User: The target is cysteine desulfurase: MAFITEKHLEGSKYVYQLAPTVKKFTLKDTTFIQTKIGNFEFKRLLEEVPNSNEGFLLKIIVNPYLSGFKLSVTDKSGLRNVDIFKNASEMIQNKFYFQMDALVDRGVFTKSEI

The starting nanobody, numbered sequentially along its chain: QVQLQESGGGSVQAGGSLTLSCAASGYTSSINYMGWFRQAPGKENEGVAAISVSSGSTTYADSVKGRFTISRDNAKDTVYLRMNSLKPEDTAIYYCASTDSLDNSFNLYDYWGQGTQVTVSS

Structure prediction before any mutation:
Amino acid sequence: MAFITEKHLEGSKYVYQLAPTVKKFTLKDTTFIQTKIGNFEFKRLLEEVPNSNEGFLLKIIVNPYLSGFKLSVTDKSGLRNVDIFKNASEMIQNKFYFQMDALVDRGVFTKSEI
Amino acid sequence: QVQLQESGGGSVQAGGSLTLSCAASGYTSSINYMGWFRQAPGKENEGVAAISVSSGSTTYADSVKGRFTISRDNAKDTVYLRMNSLKPEDTAIYYCASTDSLDNSFNLYDYWGQGTQVTVSS
């Protein structure tokens, strides 16, 4: 998967872009962890019931130049892509929006309506 | 920065075994996970197995658990997929991939090999 400048999950409400003002300290403050090659990684579990087997992993990677990102939702194994807007409950979808809204509020992303 | 080369594909009868190899070169000190993925004709690409470089922890797709084993030779930056009890449903192009990600995340593998064909006849 290549780094992209905007992302819309099919069936979801918003298109997300990296905020043009994002800084490395913004990413670190919002729990992104830097890899050996300088990418910044964010991970959150989307689940209805804590410690259940029915959760999904939201993962976001920002490149070292803060010019692009990757966004992925998988099952807990990480081996299978999941389309949460087709194959997950409204509660899971709302938890996705909650996570993304927190990142928008902290200046990592901007969002726009479809 | 990372190049991957698969080998060991071929044709085998159902119930048979094959071992795939994947050699990594380039900036291999950046690799955190290596994995095997497959794509059968008319199907989506799917994860088969992955191994953490640092911990050796492994993950398998449900369809291959108990039949396939992923392993790594740390000294040679090489991963293997030992495939036993092969079924016609295992017929696919098998891809080696790697990522510097801190967690195994299928869509976030950055480097991919060319693929090797595995054909299992009944």

All structures here are computed rather than measured, as is every verdict on whether a mutation helps, harms or maintains binding.

What does p.Thr28Ile/p.Ser29Asp/p.Ser105Asp do to the nanobody?

Model: The modelled interface improves greatly, making this the running best. In CDR3, Ser105 hydrogen-bonds to target Lys59, whereas Asp105 forms a salt bridge with it and hydrogen-bonds to target Ser72. In CDR1, position 28 has no stable contact either way, and 29 keeps its backbone bond to target Lys36. The new charge pair is the likeliest cause, though it is not isolated.

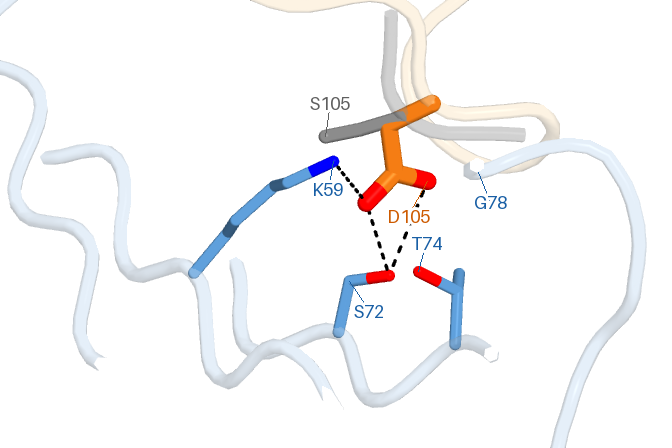
p.Ser105Asp near target Lys59 and Ser72, with the old side chain gray, the new orange and target residues blue. In every panel, a dashed line is a polar contact in that particular model; the text follows the consensus of the predictions, so the two can differ.

User: What about p.Phe106Leu/p.Asn107Glu?

Model: The modelled interaction gets weaker, so the running best stands. Leu106 keeps the contacts with target Gly78 and Leu79 and adds packing on Arg80 and Asn81. Glu107 still hydrogen-bonds to target Asn81 but loses Asn107's bond to Ser72, which may outweigh that gain.

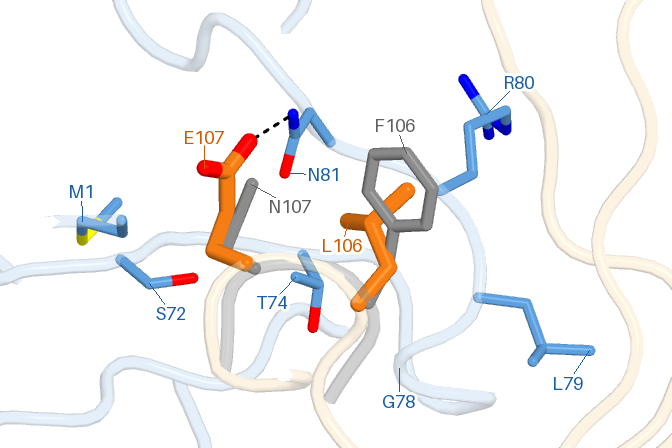
p.Phe106Leu/p.Asn107Glu beside target Ser72, Leu79, Arg80 and Asn81.

User: And p.Ser52Lys/p.Ser101Tyr?

Model: This mutant is superior by the score and becomes the running best. Tyr101 trades serine's hydrogen bond to target Glu41 for one to Lys70, and its ring lies against Asn39 and Ile61. That broader coverage may help, though Lys52, which has no lasting contact in CDR2, could contribute indirectly.

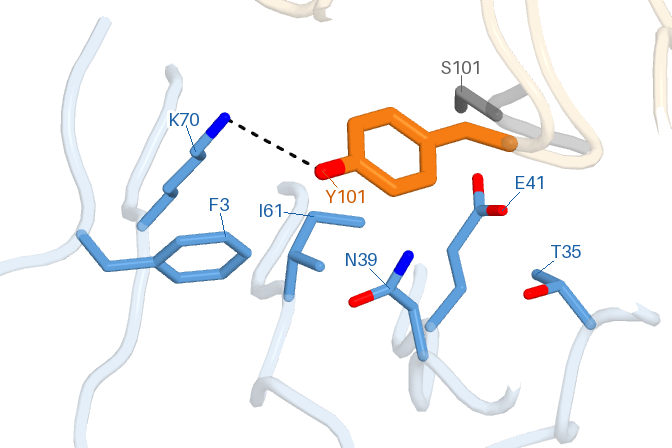
p.Ser101Tyr among target Asn39, Glu41, Ile61 and Lys70.

User: How does p.Tyr101Ser/p.Asn104Pro/p.Asp105Val fare?

Model: It is predicted to be deleterious and is dropped. Ser101 returns to target Glu41, giving up the ring's contacts. Pro104 loses the backbone hydrogen bond to target Lys59, and Val105 touches that lysine without forming a salt bridge or bonding to Ser72. Any of these losses could matter.

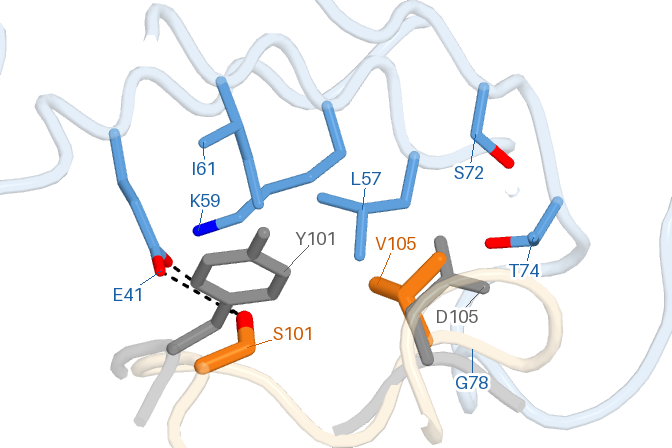
p.Tyr101Ser and p.Asp105Val near target Glu41, Lys59 and Ser72.

User: What happens with p.Ser54Asp/p.Phe106Ile?

Model: The modelled interaction gets stronger, and both mutations join the running best. Position 54 in CDR2 makes no stable contact before or after. Ile106 retains the backbone bond to target Gly78 and extends its packing from Leu79 to Arg80 and Asn81. A branched aliphatic chain may suit this loop, but Leu106 reaches the same residues in an inferior mutant, so these contacts alone do not settle it.

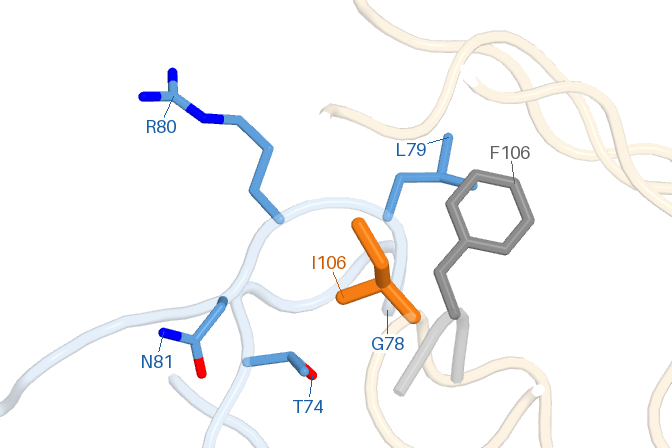
p.Phe106Ile against target Gly78, Leu79, Arg80 and Asn81.

User: And p.Thr59Phe/p.Asp105Ser?

Model: The modelled interface deteriorates sharply, leaving the running best unchanged. Binder Thr59 in CDR2 rests on target Ser77 and Leu79, which phenylalanine only grazes. Ser105 loses the salt bridge to target Lys59 and the bond to Ser72, again suggesting that aspartate is valuable there.

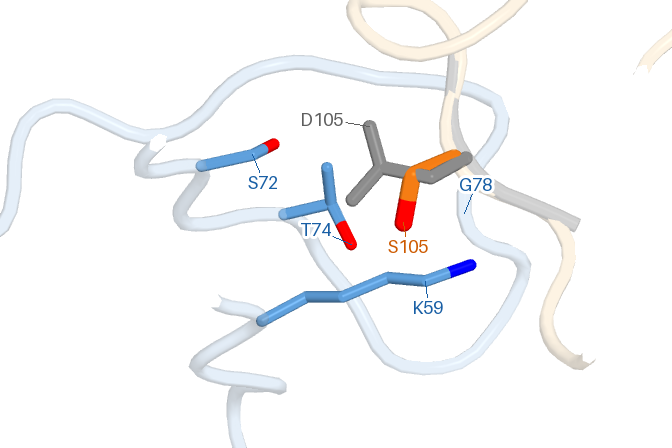
p.Asp105Ser near target Lys59 and Ser72.

User: What does p.Tyr101Phe/p.Asp110Tyr do?

Model: It is far inferior by the score and is discarded. No reliable pose emerges, so new contacts are unknown. Both mutations remove groups that engage target Lys70: the hydroxyl of Tyr101 and the salt-bridging carboxylate of Asp110.

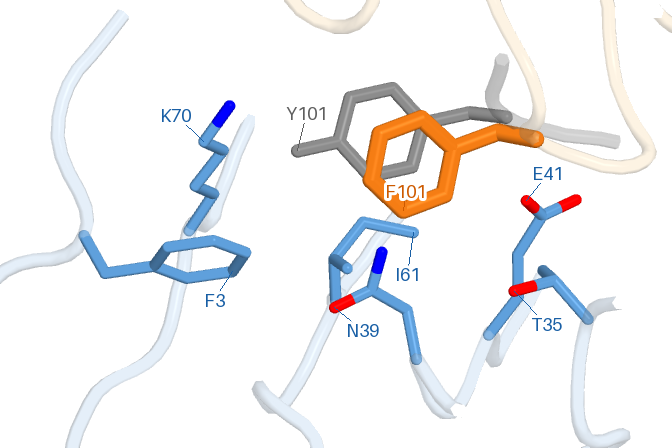
p.Tyr101Phe with target Asn39, Glu41, Ile61 and Lys70.

User: How about p.Asp100Asn/p.Tyr101Arg?

Model: The modelled interaction gets much weaker, so neither is kept. Position 100 leaves target Ile37, Arg101 finds no stable partner, and binder Leu102 loses its hold on target Ile33, Thr35 and Glu41. Added positive charge near target Lys70 may displace the loop.

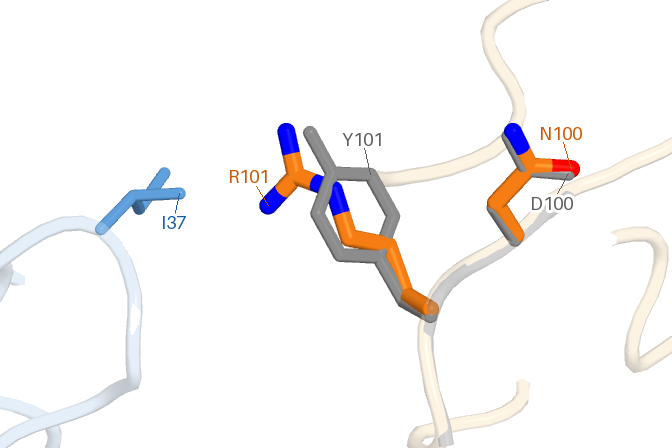
p.Asp100Asn/p.Tyr101Arg near target Ile37, with the old binder superimposed on the new pose.

User: And p.Ser30Asn/p.Leu108Tyr?

Model: This pair is predicted to be strongly deleterious and is set aside. Position 30 in CDR1 only brushes the target either way. Tyr108 contacts target Lys59, Ile61 and Lys70 just as leucine does, but binder Leu102 and Ile106 lose some packing. Perhaps the larger ring shifts CDR3.

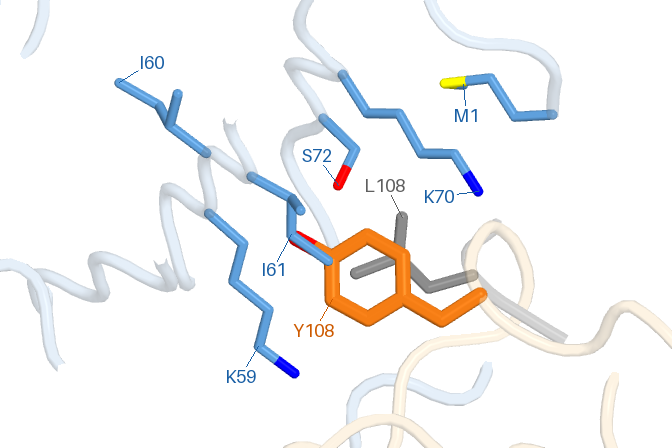
p.Leu108Tyr against target Lys59, Ile61 and Lys70.

User: What comes of p.Tyr101Ser/p.Leu102Phe?

Model: The modelled interface deteriorates markedly, and the running best holds. Ser101 swaps the ring's contacts for a hydrogen bond to target Glu41. Phe102 keeps leucine's contacts with target Ile33, Thr35 and Glu41 and adds Gln34, so the contacts do not readily explain so large a drop.

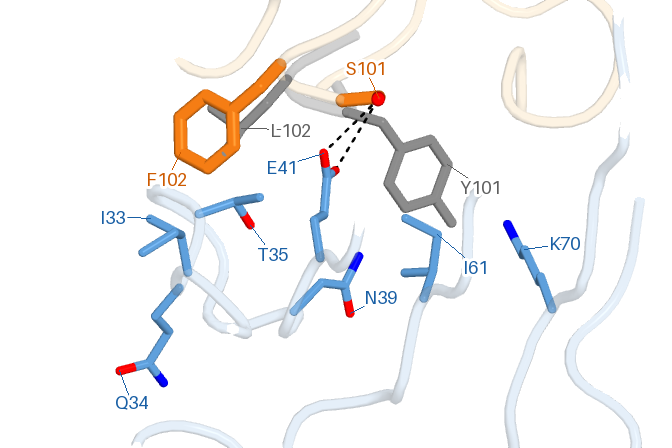
p.Tyr101Ser/p.Leu102Phe beside target Ile33, Gln34, Thr35 and Glu41.

User: And p.Tyr101His/p.Leu108Arg?

Model: By the score it is far inferior, so it is not adopted. His101 scarcely reaches target Glu41. Arg108 forms a salt bridge with that glutamate and still touches Ile61, but abandons Lys59 and Lys70. Binder Leu102 also loses its backbone bond to target Glu41. A positive side chain probably sits poorly between the lysines.

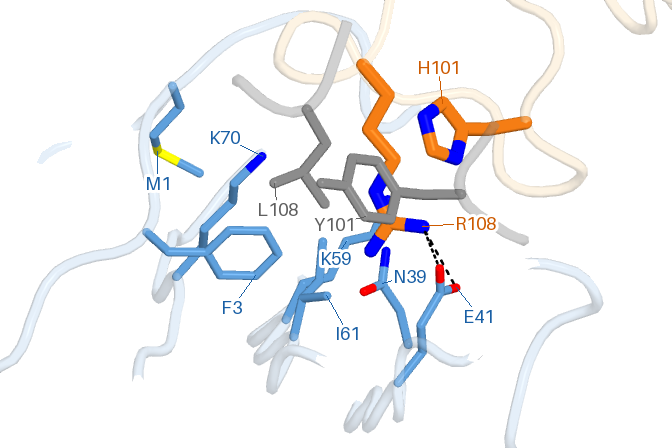
p.Tyr101His/p.Leu108Arg among target Glu41, Lys59, Ile61 and Lys70.

User: How does p.Asp105Glu/p.Asp110Ser turn out?

Model: The modelled interaction gets far weaker, with no trustworthy pose, and the mutant is dropped. Ser110 lacks the charge to pair with target Lys70. Glu105 stays acidic but may be too long for aspartate's place by target Lys59 and Ser72. Their effects cannot be separated.

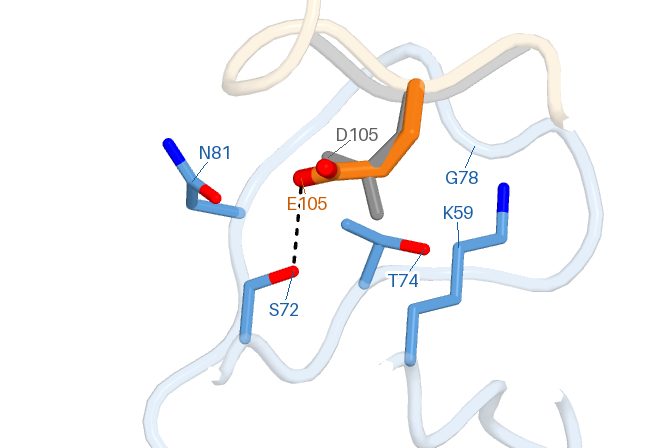
p.Asp105Glu near target Lys59 and Ser72.

User: What about p.Asp100Glu/p.Tyr101Ser?

Model: It is predicted to be neutral, so the running best stays. Glu100 rests on target Ile37 as aspartate does, and Ser101 bonds to target Glu41 instead of Lys70. Tyrosine is thus dispensable, at least beside Glu100, which casts suspicion on the other mutations in the earlier p.Tyr101Ser mutants, notably p.Leu102Phe.

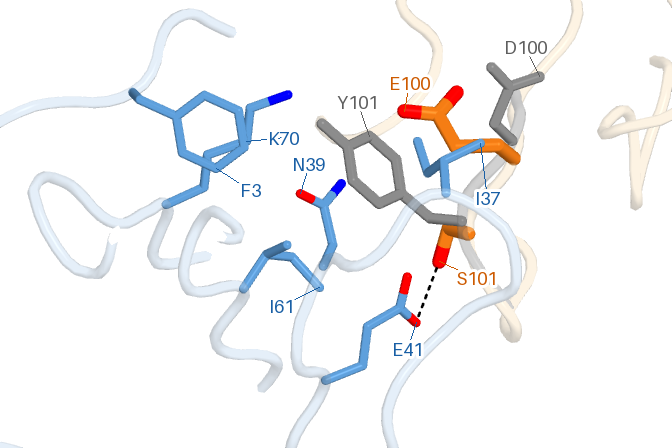
p.Asp100Glu/p.Tyr101Ser near target Ile37, Glu41 and Lys70.

User: And p.Tyr101Asp/p.Asp105Thr?

Model: The modelled interface deteriorates severely, and neither is retained. With no dependable pose, only chemistry offers clues: Thr105 cannot form the salt bridge to target Lys59, and Asp101 replaces a ring lying on target Glu41 with a like charge.

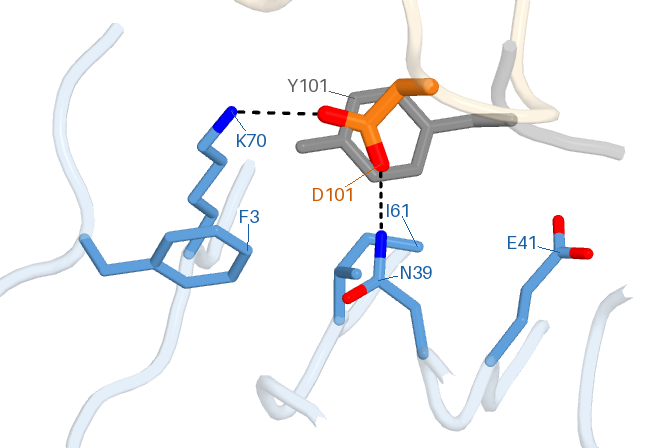
p.Tyr101Asp with target Asn39, Glu41 and Lys70.

User: What does p.Leu102His/p.Asp110Phe do?

Model: It is predicted to be highly deleterious and is discarded. Neither new residue holds a stable contact, so the packing around target Ile33 and the salt bridge to target Lys70 both vanish. Polar histidine may be a poor match for leucine's partly hydrophobic site.

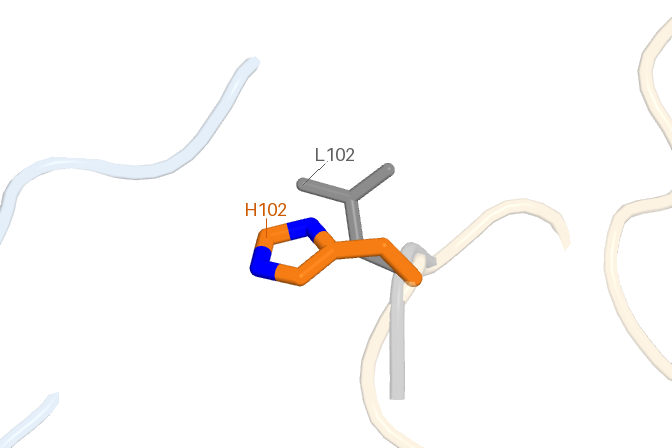
p.Leu102His, with the old binder superimposed on the new pose and no target residue near enough to draw.

User: How about p.Tyr101Phe/p.Ile106Asp/p.Asp110Ser?

Model: This mutant is much inferior by the score, yields no credible pose and is left behind. The groups at 101 and 110 that bond to target Lys70 are removed, and Asp106 puts a charge where isoleucine covers hydrophobic target Leu79. Each could contribute.

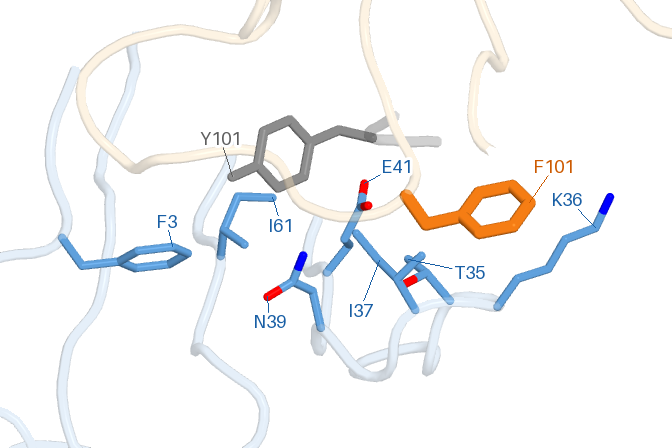
p.Tyr101Phe near target Asn39, Glu41 and Ile61, with the mutant superimposed on the earlier design's pose.

User: And p.Leu108Tyr/p.Asp110Tyr?

Model: The modelled interaction gets much weaker, and the running best is unchanged. The pose is too uncertain to read, but bulky rings replace both the leucine that packs on target Lys70 and the aspartate that pairs with it, plausibly causing crowding and leaving its charge unmatched.

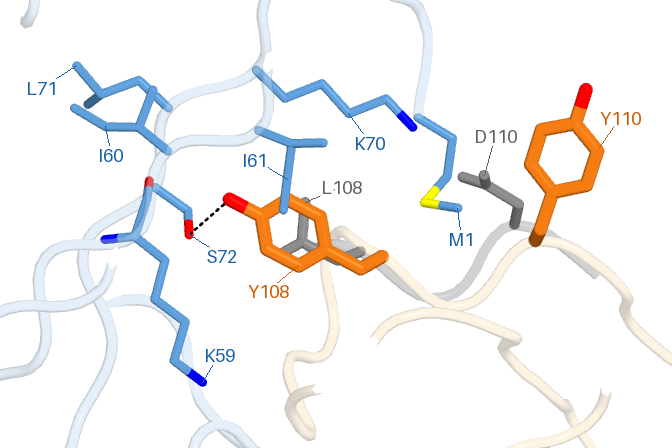
p.Leu108Tyr/p.Asp110Tyr near target Lys59, Ile61 and Lys70.

User: Which design is best overall, and what does this target want?

Model: The best carries p.Thr28Ile/p.Ser29Asp/p.Ser52Lys/p.Ser54Asp/p.Ser101Tyr/p.Ser105Asp/p.Phe106Ile. It is far superior to the start by the score, with a confidently predicted interface.

Its sequence: QVQLQESGGGSVQAGGSLTLSCAASGYIDSINYMGWFRQAPGKENEGVAAIKVDSGSTTYADSVKGRFTISRDNAKDTVYLRMNSLKPEDTAIYYCASTDYLDNDINLYDYWGQGTQVTVSS

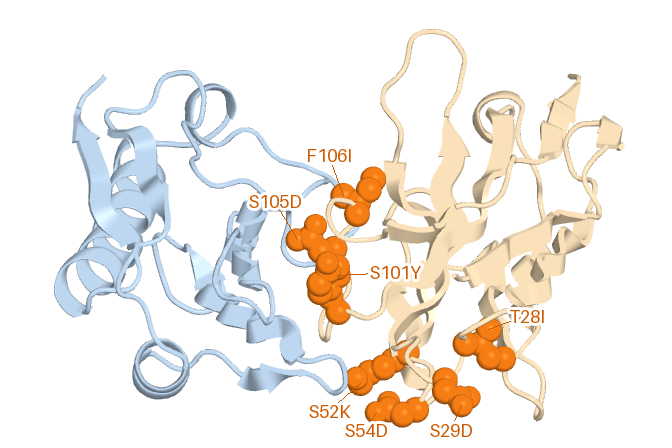
The final complex, with the target pale blue, the binder pale orange and side chains that differ from the start as orange spheres.

The predictions favor a CDR3 that meets the target's lysines with aspartates: binder Asp105 at Lys59, Asp110 at Lys70 and the never-varied Asp103 at Lys43. They also favor aliphatic packing, with binder Leu102 on target Ile33 and Thr35, Ile106 on Leu79, and Leu108 on Ile61. Binder Asn104 and Asn107 supply hydrogen bonds, Thr59 rests on the target's Ser77 and Leu79, and position 101 accepts tyrosine or, beside Glu100, serine.

They disfavor replacing Asp105 or Asp110, aromatic rings at 102 or 108, charge at 101 or 106, and arginine at 108. Because every mutant combines mutations, these preferences remain inferences.